Designing a minibinder against Regulator of sigma D

A phenylalanine on one helix of the target, Regulator of sigma D, lies where two helices of a 75-residue minibinder meet it. All structures and outcomes here are computed predictions, untested by experiment.

Target sequence: MMHSTFLSSVKTADRLVQKWLQGSQNLMIALNHLCHLRPFYPENQPLVLESLQEFCQTMVDYVSLGHFVVYEHIVNVIELCQPSQTDIPKDLLKQLLQSTAEALDFNDKYQTNPDLKTLDKDLSSLAEHIAQRLEWEGWLLEIYRSAKAWRYLPAKTA

Starting binder: MTEIEKLRIKINAYKDRYEAGEELTKDEIRDLYILAFKLILKAEEEYGDNMSDDLKALVRSVKAFASPVAFEEAQ

Backbone model:
Amino acid sequence: MMHSTFLSSVKTADRLVQKWLQGSQNLMIALNHLCHLRPFYPENQPLVLESLQEFCQTMVDYVSLGHFVVYEHIVNVIELCQPSQTDIPKDLLKQLLQSTAEALDFNDKYQTNPDLKTLDKDLSSLAEHIAQRLEWEGWLLEIYRSAKAWRYLPAKTA
Amino acid sequence: MTEIEKLRIKINAYKDRYEAGEELTKDEIRDLYILAFKLILKAEEEYGDNMSDDLKALVRSVKAFASPVAFEEAQ
């Protein structure tokens, strides 16, 4: 019974990780599309604003999938596999939450009252923050995959 | 009224509609996520390890509401 519950938790987490990875790809596509509209001149403003809105929506959806769905399932599996190894995932979640604060600040500035004069600089800064976020998410995923791998190793492995 | 109390009121308005069977639009769902994040971030920023049990319970209930909404959207 406990074995069956564990396998179900891993299967669910694996499925959610696949959706999460697709989500990160969709985020990078939306970011790249917006970046290719540079320079942001007034004459292309309707196209830029449309792409900016789509990017911001994609970004909010992506961070929400992580924080409200995926991270919890990943950490649950890590705890089941390696209960003594929870400090690093918890630190990564703190970093990811602060990264989400940066994403929300951008969204607040550019969803309600966008200023195209600041967009080029702000977008470059946000792209650097997203790259850092993806590195932290990659580390969390590596911990998840490593924890599952330890499940199949003998307990006496040093 | 504190900012956390203002955020709770707005989140609860969505929760009441959702539990009454209303379908929230994608824009409303994003607004809910943003409000949830702002409440969570504000609580952490102002209190950190000093959160009262009542505030911890509020943060848990906000996550517990946002989680099934986000799960359905991931389908």

That phenylalanine is target Phe68, flanked by binder Tyr33, Ala36 and Phe37 from helix 2 and Ala66 and Ser67 from helix 3. Each round starts from the best design so far and is judged against it; only changes that rank higher are carried forward.

What happens if binder helix 2 takes the change Ile40Phe?

Prediction: The design ranks far lower. Both side chains rest against target Leu97, and a salt bridge even appears between binder Lys63 and target Glu72, so the contacts do not explain the drop.

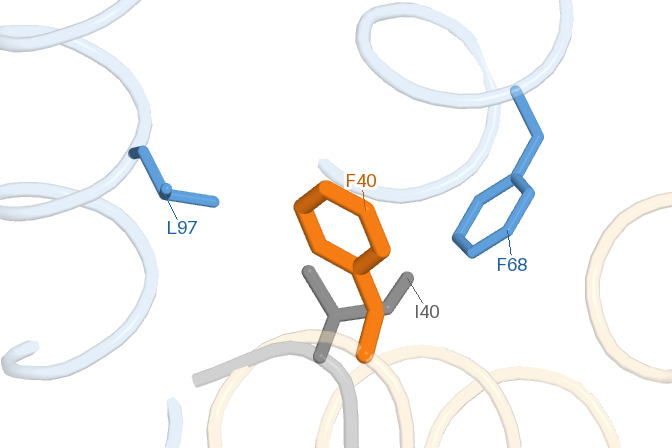
Ile40Phe beside target Phe68 and Leu97, with the old side chain gray, the new one orange and target residues blue. Dashes in these pictures mark polar contacts in a single prediction; a bond that most other predictions lack is treated as absent in the text.

How does Arg30Lys, also on helix 2, fare?

Prediction: It is expected to diminish binding sharply. Arginine lies against target Gln57 and Val60 and forms a salt bridge with Asp61; lysine keeps only the first two. Positive charge alone seems insufficient without arginine's longer reach and broad guanidinium group.

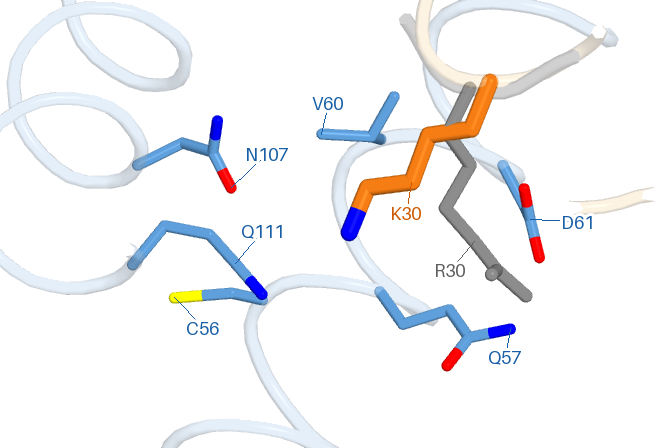
Arg30Lys with target Gln57, Val60 and Asp61.

What about pairing Ile40Val with Phe71Gly on helix 3?

Prediction: The pair ranks much lower. Valine still meets target Leu97, but glycine gives up the ring's contact with target Leu16 and only grazes Val69. Lost nonpolar contact is a plausible cause, though neither change is tested alone.

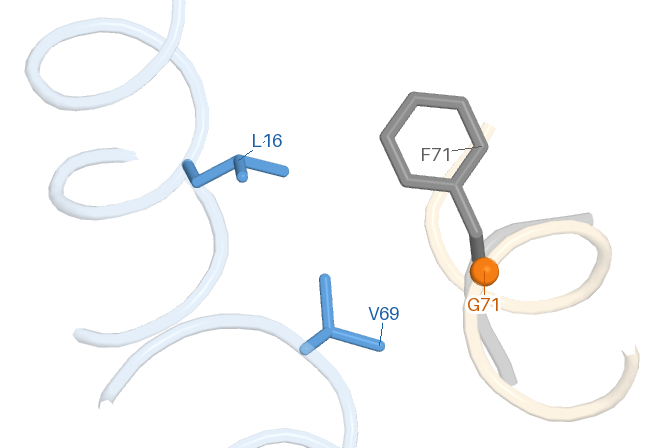
Phe71Gly with target Leu16 and Val69.

Where does Ile34Phe, on helix 2, leave the design?

Prediction: It ranks far lower. Isoleucine sits against target Val60, whereas the ring lies on target Leu104 and Asp108. Trading a nonpolar partner for a site beside a carboxylate may be costly.

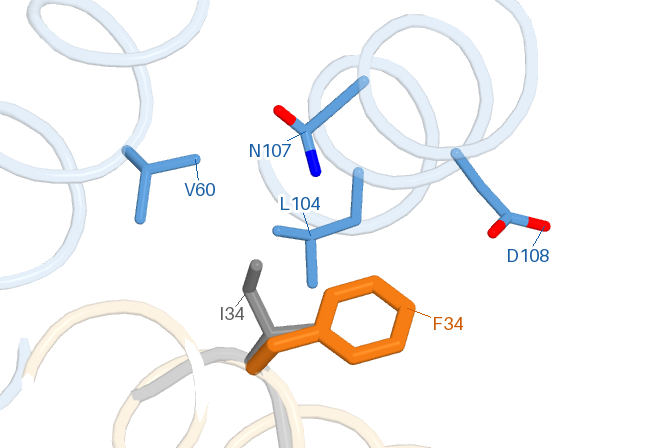
Ile34Phe among target Val60, Leu104 and Asp108.

What follows from Asp27Asn on helix 2 with Ala70Trp on helix 3?

Prediction: Together they are expected to diminish binding. Binder residue 27 skims target Gln57 either way. Alanine only brushes target Ser64, Phe68 and Val69, while tryptophan presses on Ser64, Leu65 and Val69. The added contact leaves the decline unexplained.

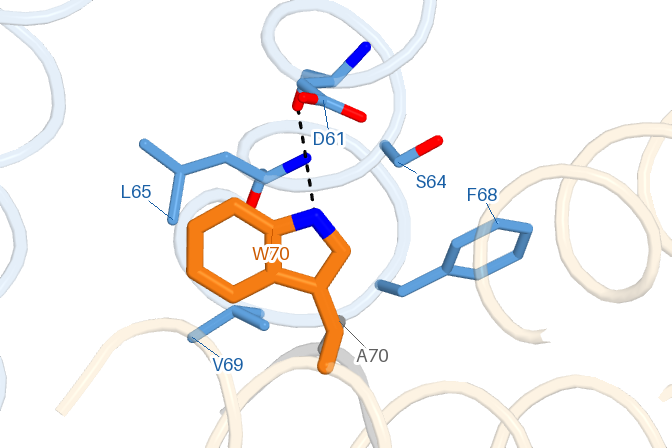
Ala70Trp with target Ser64, Leu65 and Val69.

How do Asn12Asp on helix 1 and Phe65Leu on helix 3 fare together?

Prediction: The pair ranks higher and becomes part of the best design so far. Neither position has a lasting target contact, before or after. The effect may work through the binder's own fold, and neither change can take sole credit.

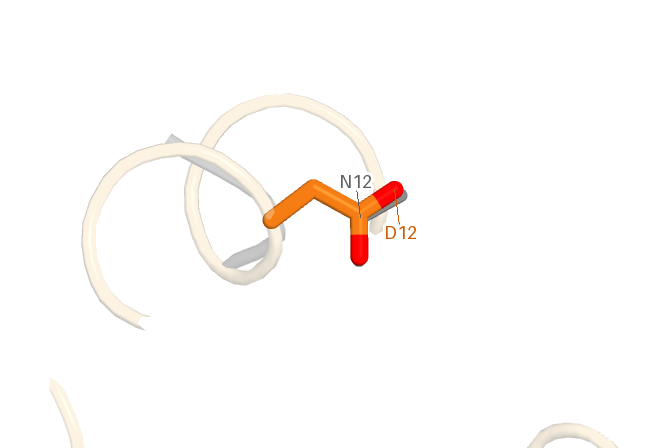
Asn12Asp, with no target residue near enough to be drawn.

What does Lys63His do on helix 3?

Prediction: It is modelled as strongly deleterious. Lysine has no persistent target partner, while histidine hydrogen-bonds to the backbone of target His67 and leans on Phe68. These new contacts do not account for the result.

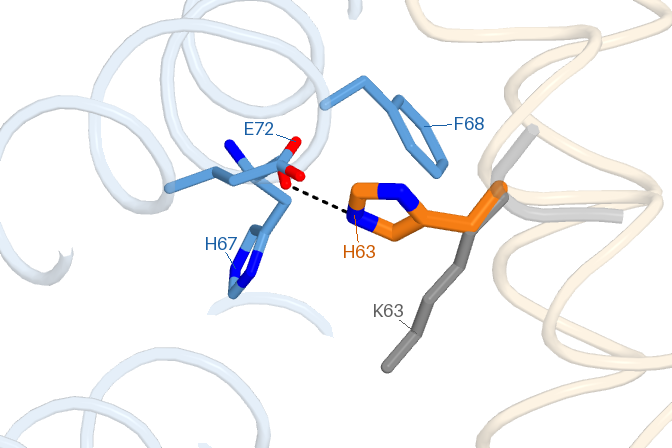
Lys63His with target His67, Phe68 and Glu72.

What if Ala70Trp is combined with nearby Ser67Val?

Prediction: The design ranks much lower. Valine lacks the hydroxyl of serine, and the hydrogen bond to the backbone of target Phe68 disappears. Tryptophan spreads over target Lys19, Asp61, Leu65 and Val69. Binder Lys63 gains contact with target Phe68, but binder Ala66, Phe71 and Ala74 let go of target Phe68, Val69 and Lys19, respectively, suggesting that helix 3 is displaced.

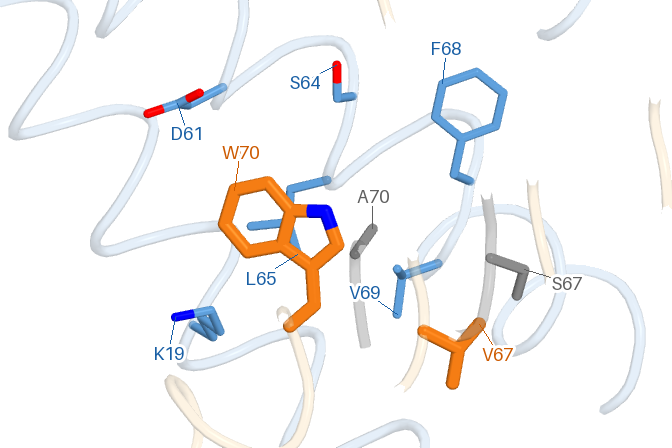
Ala70Trp and Ser67Val with target Lys19, Leu65, Phe68 and Val69.

What comes of adding a hydroxyl through Phe71Tyr?

Prediction: Binding is expected to diminish. In the best design so far, phenylalanine nestles against target Leu16, Val69 and His73; tyrosine holds none of them steadily. Its polar tip may suit this largely nonpolar patch poorly.

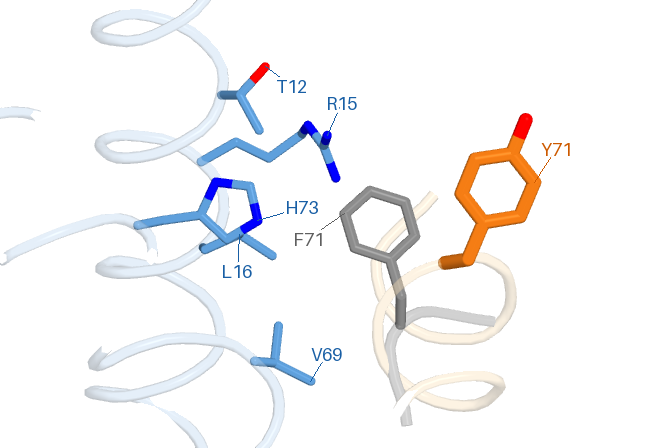
Phe71Tyr with target Leu16, Val69 and His73.

How does the design respond to Phe37Asp on helix 2?

Prediction: It ranks far lower. The ring fits among target Val63, Ser64, His67, Phe68, Thr100 and Leu104; with aspartate, the binder cannot be placed reliably. A short, charged side chain probably leaves this pocket unfilled and is costly to bury.

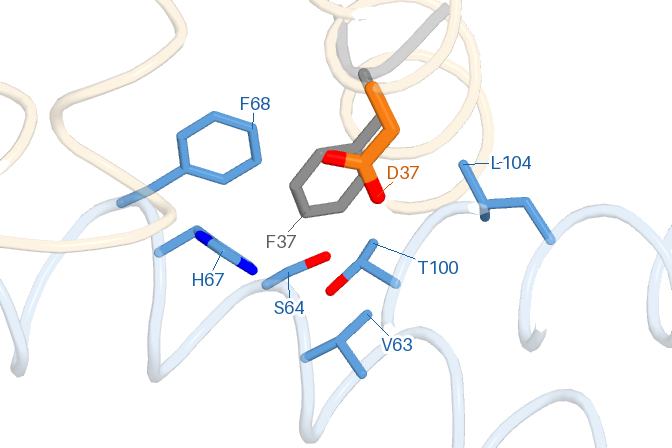
Phe37Asp laid onto the earlier design's pose, with target Val63, His67, Phe68 and Leu104.

And Phe37Val together with Ala70Val?

Prediction: The pair is expected to be strongly deleterious. Binder Val37 retains only target Phe68 and Leu104. Binder Val70 now sits firmly on target Leu65, Phe68 and Val69, and binder Ile34 reaches target Leu104. An underfilled pocket may outweigh these gains, though the two changes cannot be separated.

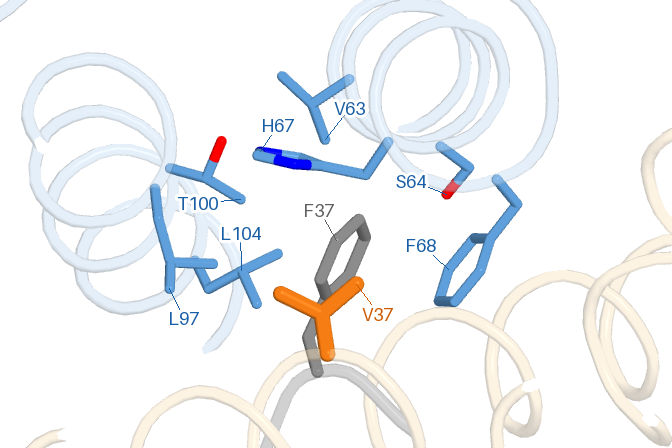
Phe37Val with target Val63, Phe68, Thr100 and Leu104.

What results from Ile34Val with Ala70Leu?

Prediction: The design ranks much lower. Valine preserves the contact with target Val60, and leucine settles onto target Ser64, Leu65 and Val69. Binder Lys63 picks up target Phe68, while binder Ala74 loses its backbone hydrogen bond to target Lys19. Bulk at position 70 may nudge helix 3, but the shorter residue 34 could also contribute.

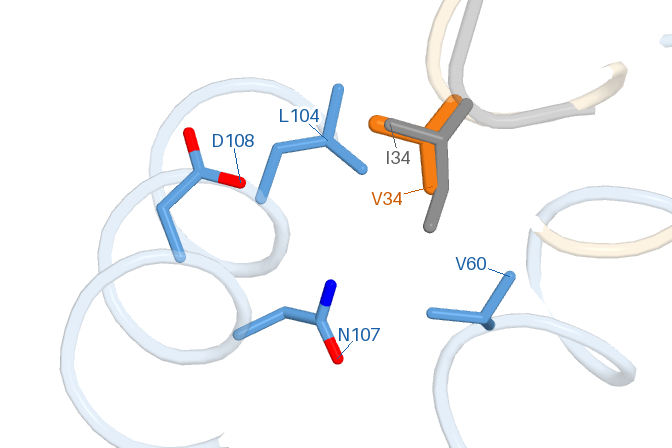
Ile34Val with target Val60 and Leu104.

What does a negative charge do, introduced by Phe71Glu?

Prediction: It is modelled as deleterious. Glutamate keeps target Val69 but loses Leu16 and His73, perhaps because a flexible, charged chain replaces a flat nonpolar face poorly.

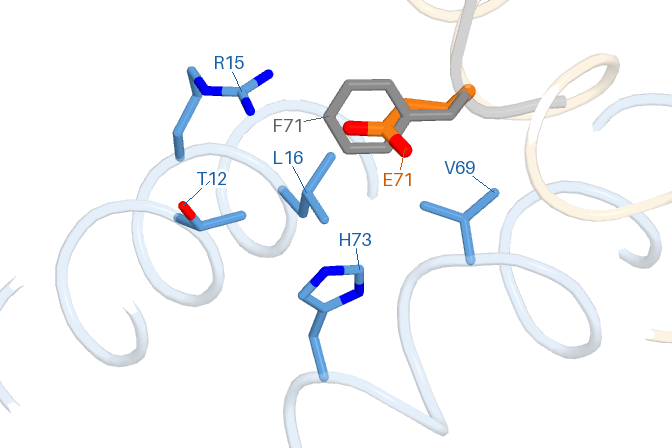
Phe71Glu with target Arg15, Leu16, Val69 and His73.

How about Phe71Ala at the same site?

Prediction: This ranks lower too. The methyl group scarcely reaches target Val69 and misses Leu16 and His73, suggesting that size matters here as well as nonpolar character.

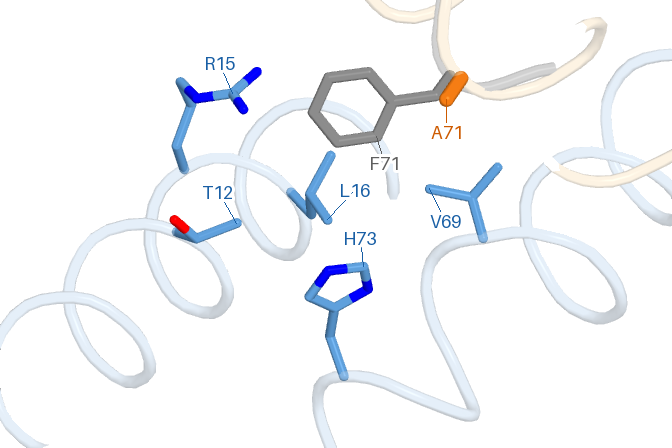
Phe71Ala with target Leu16, Val69 and His73.

What happens when helix 2 takes both Arg30Tyr and Ala36Ile?

Prediction: Binding is expected to diminish. Tyrosine stays on target Gln57 and Val60 but exchanges the Asp61 salt bridge for a hydrogen bond to target Asn107. Binder residue 36 touches target Phe68 either way. The missing bridge is a likely factor, as with lysine, although isoleucine may share the cost.

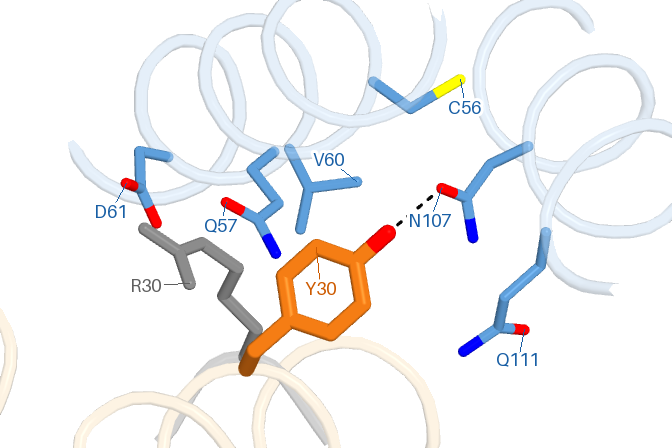
Arg30Tyr with target Gln57, Val60, Asp61 and Asn107.

What is the effect of Pro68Ala on binder helix 3?

Prediction: It is expected to boost binding, and joins the best design so far. Neither residue steadily touches the target, and binder Phe71 actually loses target Leu16 and Val69, so the contacts do not explain the gain. Alanine restores a backbone amide hydrogen, which may steady the helix.

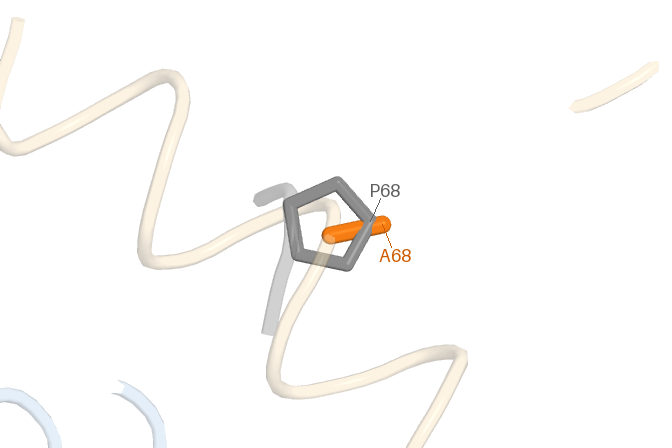
Pro68Ala, with no target residue close enough to appear.

How does Phe37Tyr fare in this design?

Prediction: It ranks lower. Tyrosine keeps target His67, Thr100 and Leu104 but loses Val63, Ser64 and Phe68, even as binder Arg30 and Phe71 gain packing against target Asp61 and Val69, respectively. The hydroxyl may keep the ring from seating fully.

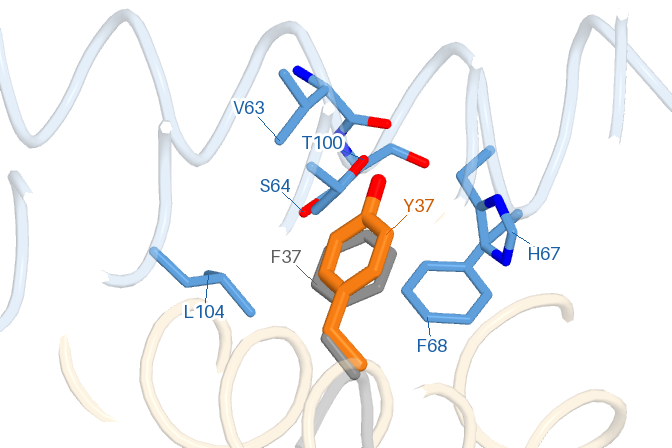
Phe37Tyr with target Val63, Ser64, His67, Phe68, Thr100 and Leu104.

The best design overall carries Asn12Asp, Phe65Leu and Pro68Ala. It ranks higher than the start, and its interface is predicted with confidence.

Final binder: MTEIEKLRIKIDAYKDRYEAGEELTKDEIRDLYILAFKLILKAEEEYGDNMSDDLKALVRSVKALASAVAFEEAQ

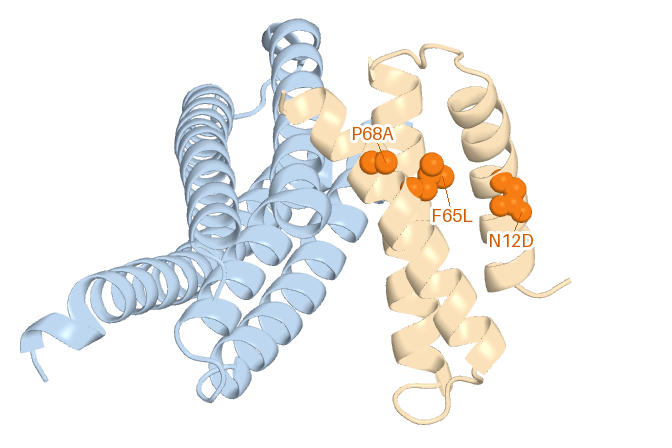
The final complex, with the target pale blue, the binder pale orange and side chains that differ from the start as orange spheres.

So what does this target want? On binder helix 2, the predictions favor phenylalanine at 37, filling the pocket beside target Phe68; arginine at 30, bridging to target Asp61; and isoleucine over phenylalanine at 34 and 40. Binder Tyr33, Lys38 and Leu41, never varied, supply a ring against target Phe68, a positive charge for Asp108 and an aliphatic chain for Leu97 and Ala101.

On helix 3, they favor phenylalanine at 71, though its partners shift and only target His73 remains. Paired changes tentatively support a small residue at 70 and serine at 67, bonded to the target backbone. Binder Ala66 and Ala74 complete this edge against target Phe68 and Lys19.

The predictions argue against smaller or more polar residues at binder positions 37 and 71, histidine at 63, and bulk that merely adds contacts. They favor preserving the contacting side chains and adjusting the binder at positions that do not touch the target.